# Mutating an antibody Fv against a Paucilactobacillus chorismate mutase domain-containing protein

Target sequence, possibly one domain of the protein: MDELRAQINECDDQIMQALDHRFQIVRQVSRYKRDHQMPVRQNKRMEALVARLSQQYGGQNISAEFVEQLYQVIMEHAIDLEEQTIGQED

Starting Fv: VH: QVQLRESGPGLVKPSQTLSLTCTVSGDSITTELESWNWIRQRPGRGLEWIGYILYNGYAFYNPSLRSRIAISLETAKNQLSLRLSSVSAADTAIYYCARTREIIGRGNSAVFIDFWGQGTLVTVSS VL: DIQMTQSPSSLSASVGDRVTITCRASHNILSYLNWYQQKPGKAPKLLIYAASRLQSGVPSRFSGSGSRTDFTLTISSLQPEDFAAYYCQQNPLLSVTFGQGTRLEIK

Predicted structure:
């Protein structure tokens, strides 16, 4: 039991580290796009990403619905970070 | 000019599968910045999104209906379809197909439904 | 799971009145908010996209404003042909949600 819980804790740390890194990149991309007046958000690219991940990782442990829901939460947070980065520095 | 037209049986018995087709003219259903919706309107009620399908065949569904819906493309006929299983009286509605477009600019893109079919009434009754 | 709350659900107004309809999103949707008009017995028609941009062929008395979570559709001088239902709609976050609608009656 304790060994399995330790393995779950390691997975959780890896998940949070990847998310934190992803959001750091989102901030950097947002600054670059603002400084070069580039589009910050393109809906079809986001749809294509989620479709690809659902097809690639969908299976017994992860459903397409789960990937869609997870990335909706991630994208909602990315919107908040993008607005902080762009709105604060304008 | 882009036109969408829904077709299918107007009457479906309870527990059967509702099956509709949308024929698109003046545009290709495989265009990358476009997606194709099914939307319904129950009597006396507002618009309810059922789902949309991308040019590559991947579909996104309304979570409340997801277990009963299948949307697919028939590219040879430039058509999309809707199948809704295990219907009841609550599924009586006008069903619309509709095109969503994305316009990419310097800011955030704009995403909207610009063309609607005329709608087709489907009644679920014994 | 974005919810769109539209108000009022119905209203009556006279020709020439200024009418305001509001839509609130449960989450930040930036400016990914569209407005549609539906006349009795007809399919909906796009009025405004990206919160404030007027679709081609739509009279200039229609305008939209807002961002993030709070949005407004305004008709500056109501005309008899504006008798219709109005719907807000979001589309950018892997799902589509409509507001419950506003029925506008002309006195």
């Amino acid at each position: 039991m304790d060994e399995l819980r330790a393995q779950i804790n390691e997975c959780d740390d890896q998940i949070m580290q990847a998310l934190d890194h992803r959001f750091q990149i989102v901030r950097q991309v947002s600054r670059y796009k603002r400084d070069h007046q580039m589009p910050v958000r393109q809906n079809k690219r986001m749809e294509a990403l989620v479709a690809r991940l659902s097809q690639q990782y969908g299976g017994q442990n992860i459903s397409a619905e789960f990937v869609e829901q997870l990335y909706q939460v991630i994208m909602e947070h990315a919107i908040d970070l993008e607005e902080q980065t762009i709105g604060q520095e304008d | 000019q882009v036109q969408l037209r829904e077709s299918g049986p107007g009457l479906v018995k309870p527990s059967q599968t509702l099956s509709l087709t949308c024929t698109v003219s003046g545009d290709s259903i495989t265009t990358e910045l476009e997606s194709w919706n099914w939307i319904r309107q129950r009597p006396g009620r507002g618009l309810e999104w059922i789902g949309y399908i991308l040019y590559n065949g991947y579909a996104f569904y309304n979570p409340s209906l997801r277990s009963r819906i299948a949307i697919s493309l028939e590219t040879a006929k430039n058509q999309l379809s809707l199948r809704l299983s295990s219907v009841s009286a609550a599924d009586t509605a006008i069903y619309y197909c509709a095109r969503t477009r994305e316009i990419i600019g310097r800011g955030n893109s704009a995403v909207f439904i610009d063309f609607w079919g005329q709608g087709t009434l489907v009644t679920v009754s014994s | 799971d974005i919810q769109m709350t539209q108000s009022p659900s119905s209203l009556s107004a006279s020709v020439g009145d200024r009418v305001t309809i509001t839509c609130r999103a449960s989450h930040n949707i930036l400016s990914y908010l569209n407005w549609y008009q539906q006349k009795p017995g007809k399919a909906p028609k796009l009025l405004i996209y990206a919160a404030s941009r007027l679709q081609s062929g739509v009279p200039s008395r229609f305008s939209g404003s807002g961002s993030r979570t709070d949005f407004t559709l305004t008709i500056s001088s109501l005309q008899p042909e504006d008798f219709a239902a109005y719907y807000c709609q979001q589309n950018p976050l892997l799902s589509v949600t409509f507001g419950q609608g506003t029925r506008l009656e002309i006195k």

The site spans a target loop, Q37 to Q42, and the helical surface around it, including K44, E47, E68, M75 and I79. Numbering is sequential along each chain. All structures and binding outcomes here are computed, and none has been measured. Each variant is compared with the parent sequence, the best design so far.

## Heavy-chain E102→I, light-chain L93→S

This variant is predicted to bind far worse. In the parent sequence, heavy-chain E102 hydrogen-bonds to the backbone of target N43 and K44, and light-chain L93 rests against target M75, E76 and I79. Isoleucine cannot make those bonds, and serine offers little nonpolar surface. Either loss could matter, but no reliable complex emerges to separate them.

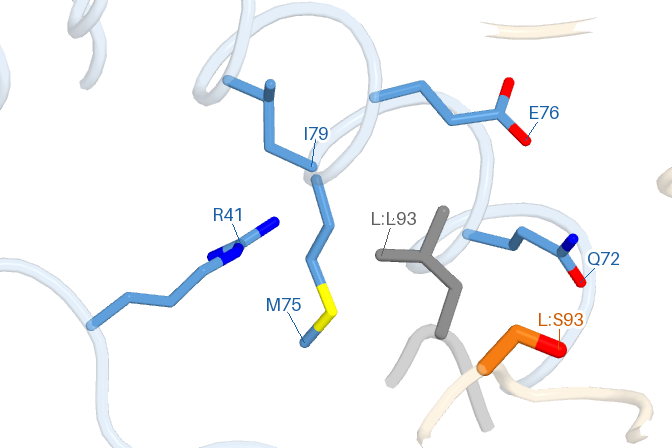
Light-chain L93→S overlaid on the parent pose near target M75, E76 and I79, with the old side chain gray, the new one orange and target residues blue. These views use one predicted model apiece and draw its polar contacts as dashes; the description keeps to bonds found in a majority of the models.

## Heavy-chain E34→Q, A59→L and S109→V

In the calculation, these mutations appear to compromise binding severely. The original residues only graze the target: E34 at K44, A59 at E68, and S109 at R41 and Q42. The variant cannot be placed with confidence, and such faint contacts do not explain the loss.

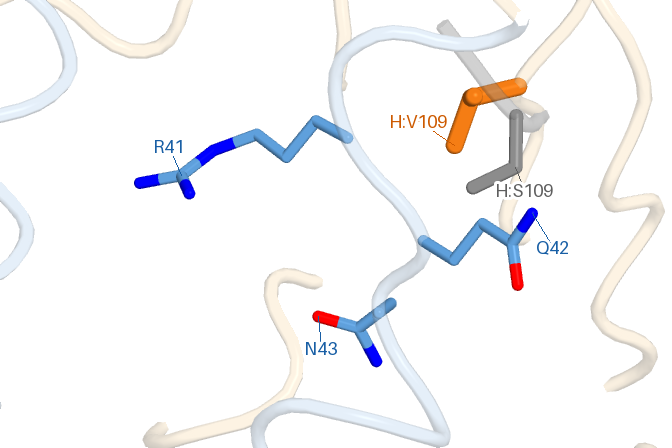
Heavy-chain S109→V overlaid on the parent pose, beside target R41, Q42 and N43.

## Light-chain P92→F and L93→F

Adding these phenylalanines should make binding tighter. P92 hardly reaches the target, whereas F92 meets target R41 and I79 and bonds to N43 through its backbone. F93 keeps target M75 and trades E76 and I79 for M46, Y71 and Q72. The rings plausibly cover this partly hydrophobic face more fully. Both enter the parent sequence.

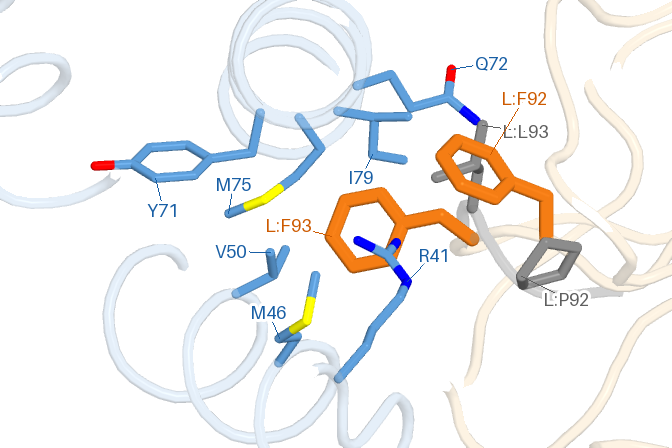
Light-chain P92→F and L93→F among target R41, M46, Y71, M75 and I79.

## Heavy-chain R106→L and N108→D

The predicted verdict on this pair is neutral. L106 touches target Q37 as the arginine does, and D108 turns a simple contact with target R41 into a salt bridge. Heavy-chain G107 gains a backbone bond to that arginine while S109 loses its bonds to it, so the changes may cancel. Neither mutation is kept.

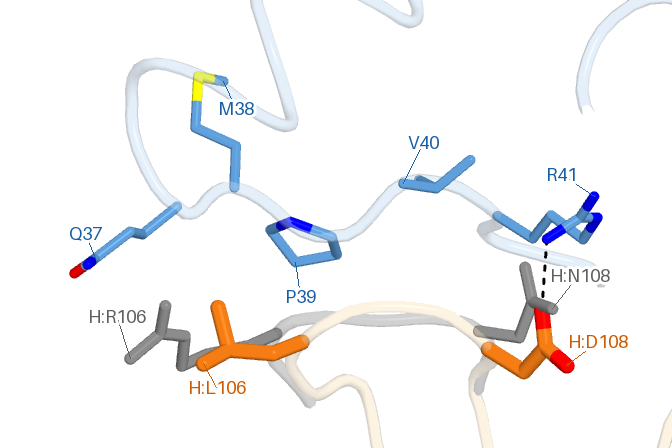
Heavy-chain R106→L and N108→D along target Q37 to R41.

## Light-chain L30→I, F92→S and F93→I

Placed in the parent sequence, these mutations leave modelled binding about where it was. I30 keeps target I79 and adds R41. S92 gives up the ring's contacts but makes a backbone bond to target R41. I93 leaves target M46 and Y71, reaches E76 and I79, and bonds to Q72 through its backbone. The new contacts seem to compensate for the rings, and the parent sequence stays.

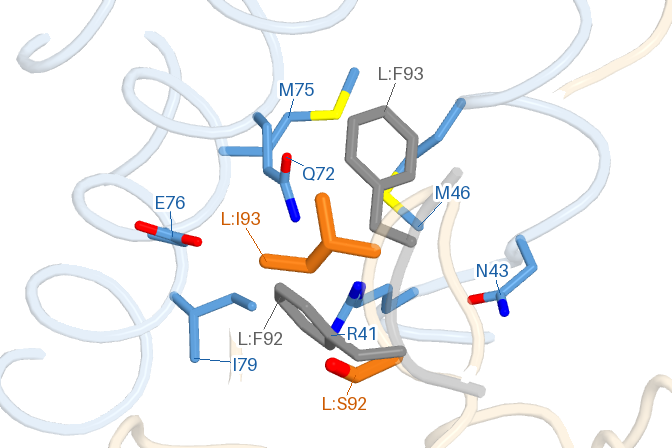
Light-chain F92→S and F93→I near target R41, Q72, M75 and I79.

## Heavy-chain Y58→W and F60→W

The double-tryptophan variant is expected to bind worse. W58 still lies against target A51 and S54 but lacks the tyrosine's hydrogen bonds to S54 and E68. W60 adds target V50 and A51 to E47 and E68, while heavy-chain L33 loses target K44. The added bulk apparently does not repay what is lost.

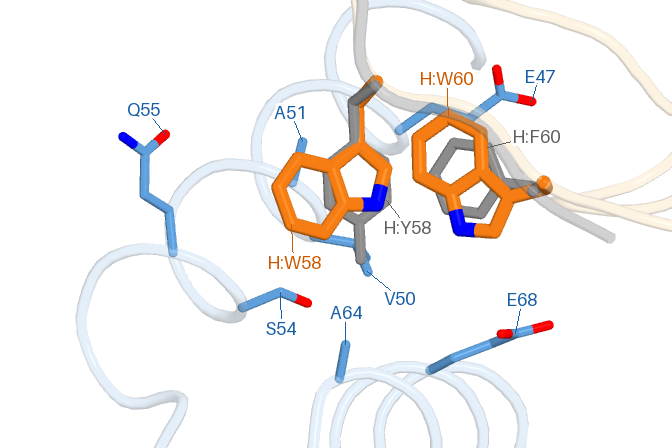
Heavy-chain Y58→W and F60→W facing target E47, A51, S54 and E68.

## Light-chain N28→A and Y32→T

By the prediction, this pair appears to weaken binding. N28 hydrogen-bonds to target E83, while Y32 leans on target R41 and bonds to N43. Neither smaller replacement holds a steady contact, and light-chain F92 loses its backbone bond to target N43. Lost polar contacts are the likely cost.

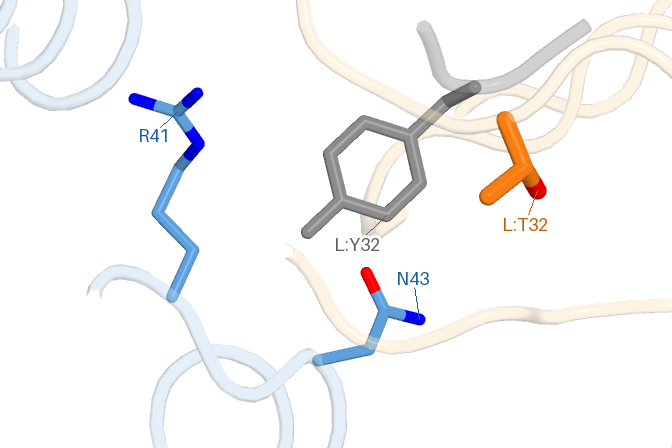
Light-chain Y32→T beside target R41 and N43.

## Heavy-chain R106→S and N108→D

Adding these mutations is predicted to tighten binding, and both are carried forward. S106 maintains the contact with target Q37, and D108 forms salt bridges with target R34 and R41. The earlier R106→L, N108→D variant differs only at 106, so serine suits this background better than leucine, perhaps by letting the aspartate reach target R34.

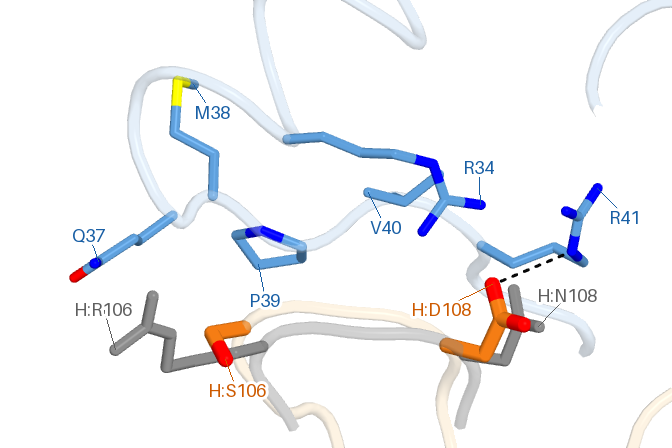
Heavy-chain R106→S and N108→D with target R34, Q37 and R41.

## Heavy-chain S35→G, light-chain Y32→S and F93→M

The computed verdict here is a large loss. The mutations replace heavy-chain S35, which bonds to target K44, light-chain Y32, which bonds to target N43, and the light-chain F93 ring against target M46, Y71, Q72 and M75. With no dependable structure for the variant, the loss cannot be assigned among them.

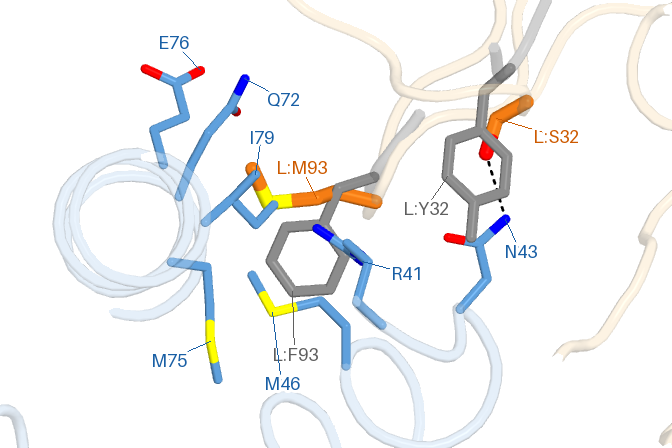
Light-chain Y32→S and F93→M near target R41, N43, M46 and M75.

## Heavy-chain Y52→E and E102→D, light-chain F92→W

In the parent sequence, this trio shifts predicted binding unfavorably. Heavy-chain Y52 hydrogen-bonds to target E47, whereas E52 puts a like charge beside it, which may outweigh a new salt bridge to target K44. Heavy-chain D102 preserves the bonds to the target backbone, and light-chain W92 keeps target M75 and I79 and adds E76.

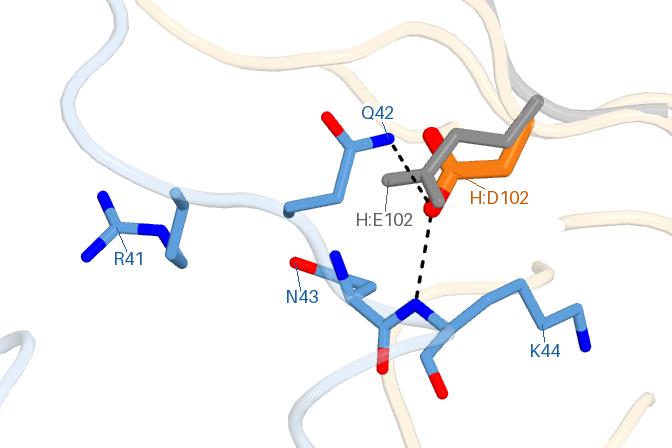
Heavy-chain E102→D beside target Q42, N43 and K44.

## Heavy-chain I104→V, light-chain Y32→K and L94→V

This variant is predicted to bind better and becomes the parent sequence. Heavy-chain V104 retains target P39 and Q42. Light-chain K32 sheds the ring's packing but still bonds to target N43, and V94 keeps target E47 and E68 while releasing V50 and Q72. Elsewhere, light-chain I2 and H27 gain contacts while heavy-chain S35 and Y58 lose some. The contacts do not clearly explain the gain.

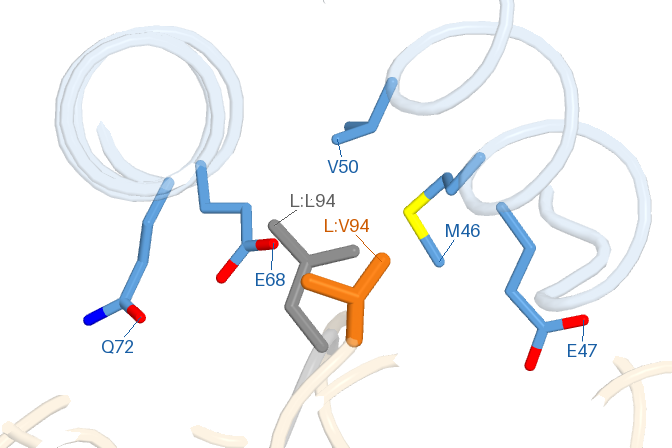
Light-chain L94→V near target E47, V50, E68 and Q72.

## Heavy-chain S106→R and D108→E, light-chain F92→L

As modelled, these mutations appear to compromise binding. Heavy-chain R106 still touches target Q37, but E108 bridges to target R41 without R34, and heavy-chain G107 loses its backbone bond to target M38. Light-chain L92 drops target E76. A poorer fit along the target loop may contribute.

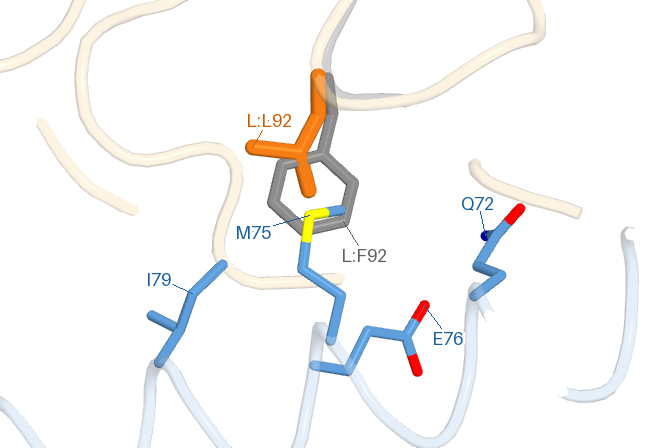
Light-chain F92→L against target M75, E76 and I79.

## Heavy-chain Y52→S and Y58→L

Replacing these tyrosines is expected to make binding far weaker. S52 loses both the packing and the hydrogen bond to target E47, and L58 keeps target A51 but not Q55. The shorter side chains probably cannot span the gap to this helix.

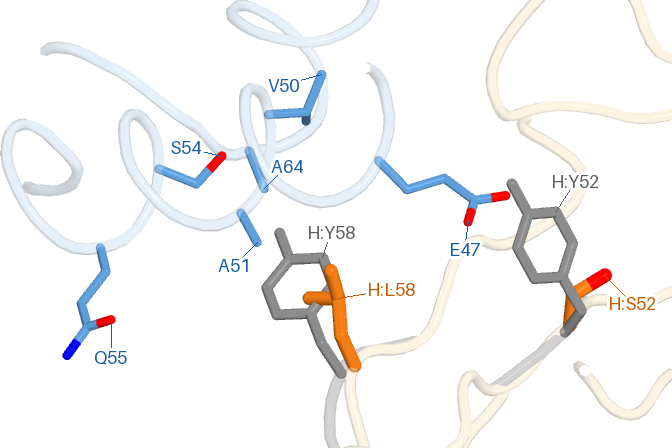
Heavy-chain Y52→S and Y58→L opposite target E47, A51 and Q55.

## Heavy-chain D108→E and S109→D

The predicted verdict on this pair is a large loss. E108 gives up the salt bridges to target R34 and R41 and merely brushes P39. D109 touches target Q42 but lacks the serine's bonds to the R41 backbone. Extra negative charge seems no substitute for the right geometry.

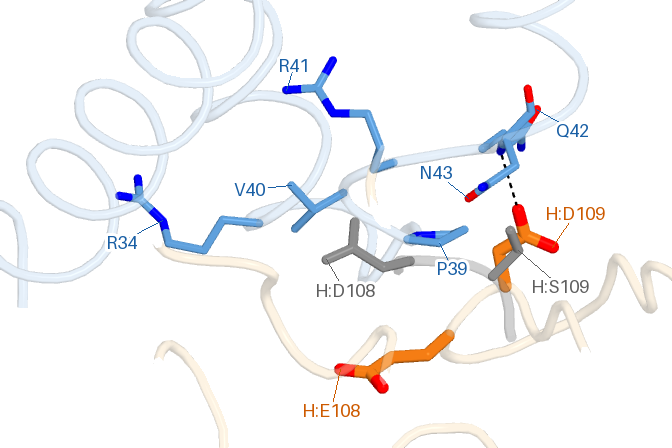
Heavy-chain D108→E and S109→D near target R34, P39, R41 and Q42.

## Heavy-chain V104→Y, light-chain F92→Y

Placed in the parent sequence, these tyrosines shift computed binding sharply for the worse. Heavy-chain Y104 loses target P39, and nearby S106 and G107 let go of target Q37 and M38, suggesting that the ring displaces CDR-H3. Light-chain Y92 gains hydrogen bonds to target R41 but leaves M75 and E76. Either mutation could be responsible.

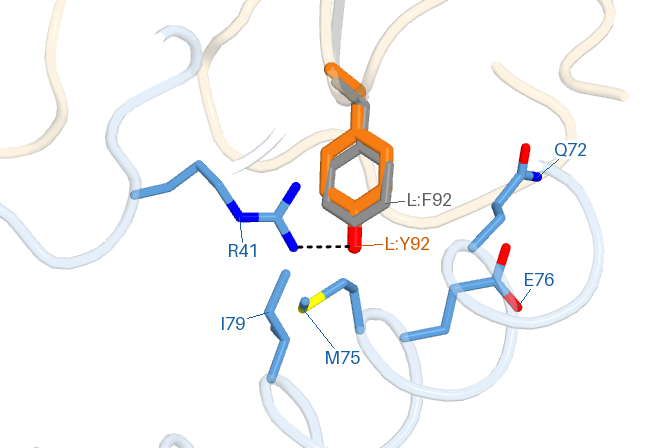
Light-chain F92→Y with target R41, M75, E76 and I79.

## The final design and what the target favors

The best design carries heavy-chain I104→V, R106→S and N108→D with light-chain Y32→K, P92→F, L93→F and L94→V. It is predicted to bind far better than the start.

Final Fv: VH: QVQLRESGPGLVKPSQTLSLTCTVSGDSITTELESWNWIRQRPGRGLEWIGYILYNGYAFYNPSLRSRIAISLETAKNQLSLRLSSVSAADTAIYYCARTREIVGSGDSAVFIDFWGQGTLVTVSS VL: DIQMTQSPSSLSASVGDRVTITCRASHNILSKLNWYQQKPGKAPKLLIYAASRLQSGVPSRFSGSGSRTDFTLTISSLQPEDFAAYYCQQNFFVSVTFGQGTRLEIK

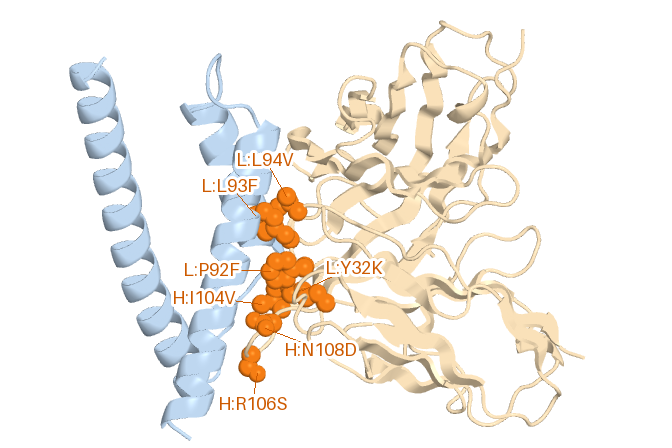
The final complex, with the target pale blue, the binder pale orange and the mutated side chains as orange spheres.

Because the mutations come in groups, preferences at single positions are inferences. Along the target loop, the predictions favor compact heavy-chain residues: valine at 104, serines at 106 and 109, and aspartate at 108 to pair with target R34 and R41. An acid at heavy-chain 102 holds the backbone of target N43 and K44.

On the helices, they favor heavy-chain tyrosines at 52 and 58, and a light-chain residue 32 long enough to hydrogen-bond to target N43. Light-chain phenylalanines at 92 and 93 cover the surface around target M75 and I79, although serine and isoleucine do about as well alongside light-chain I30.

The predictions disfavor an acid beside target E47, glutamate at heavy-chain 108, larger rings at heavy-chain 58, 60 and 104, and short side chains at heavy-chain 52 or light-chain 32.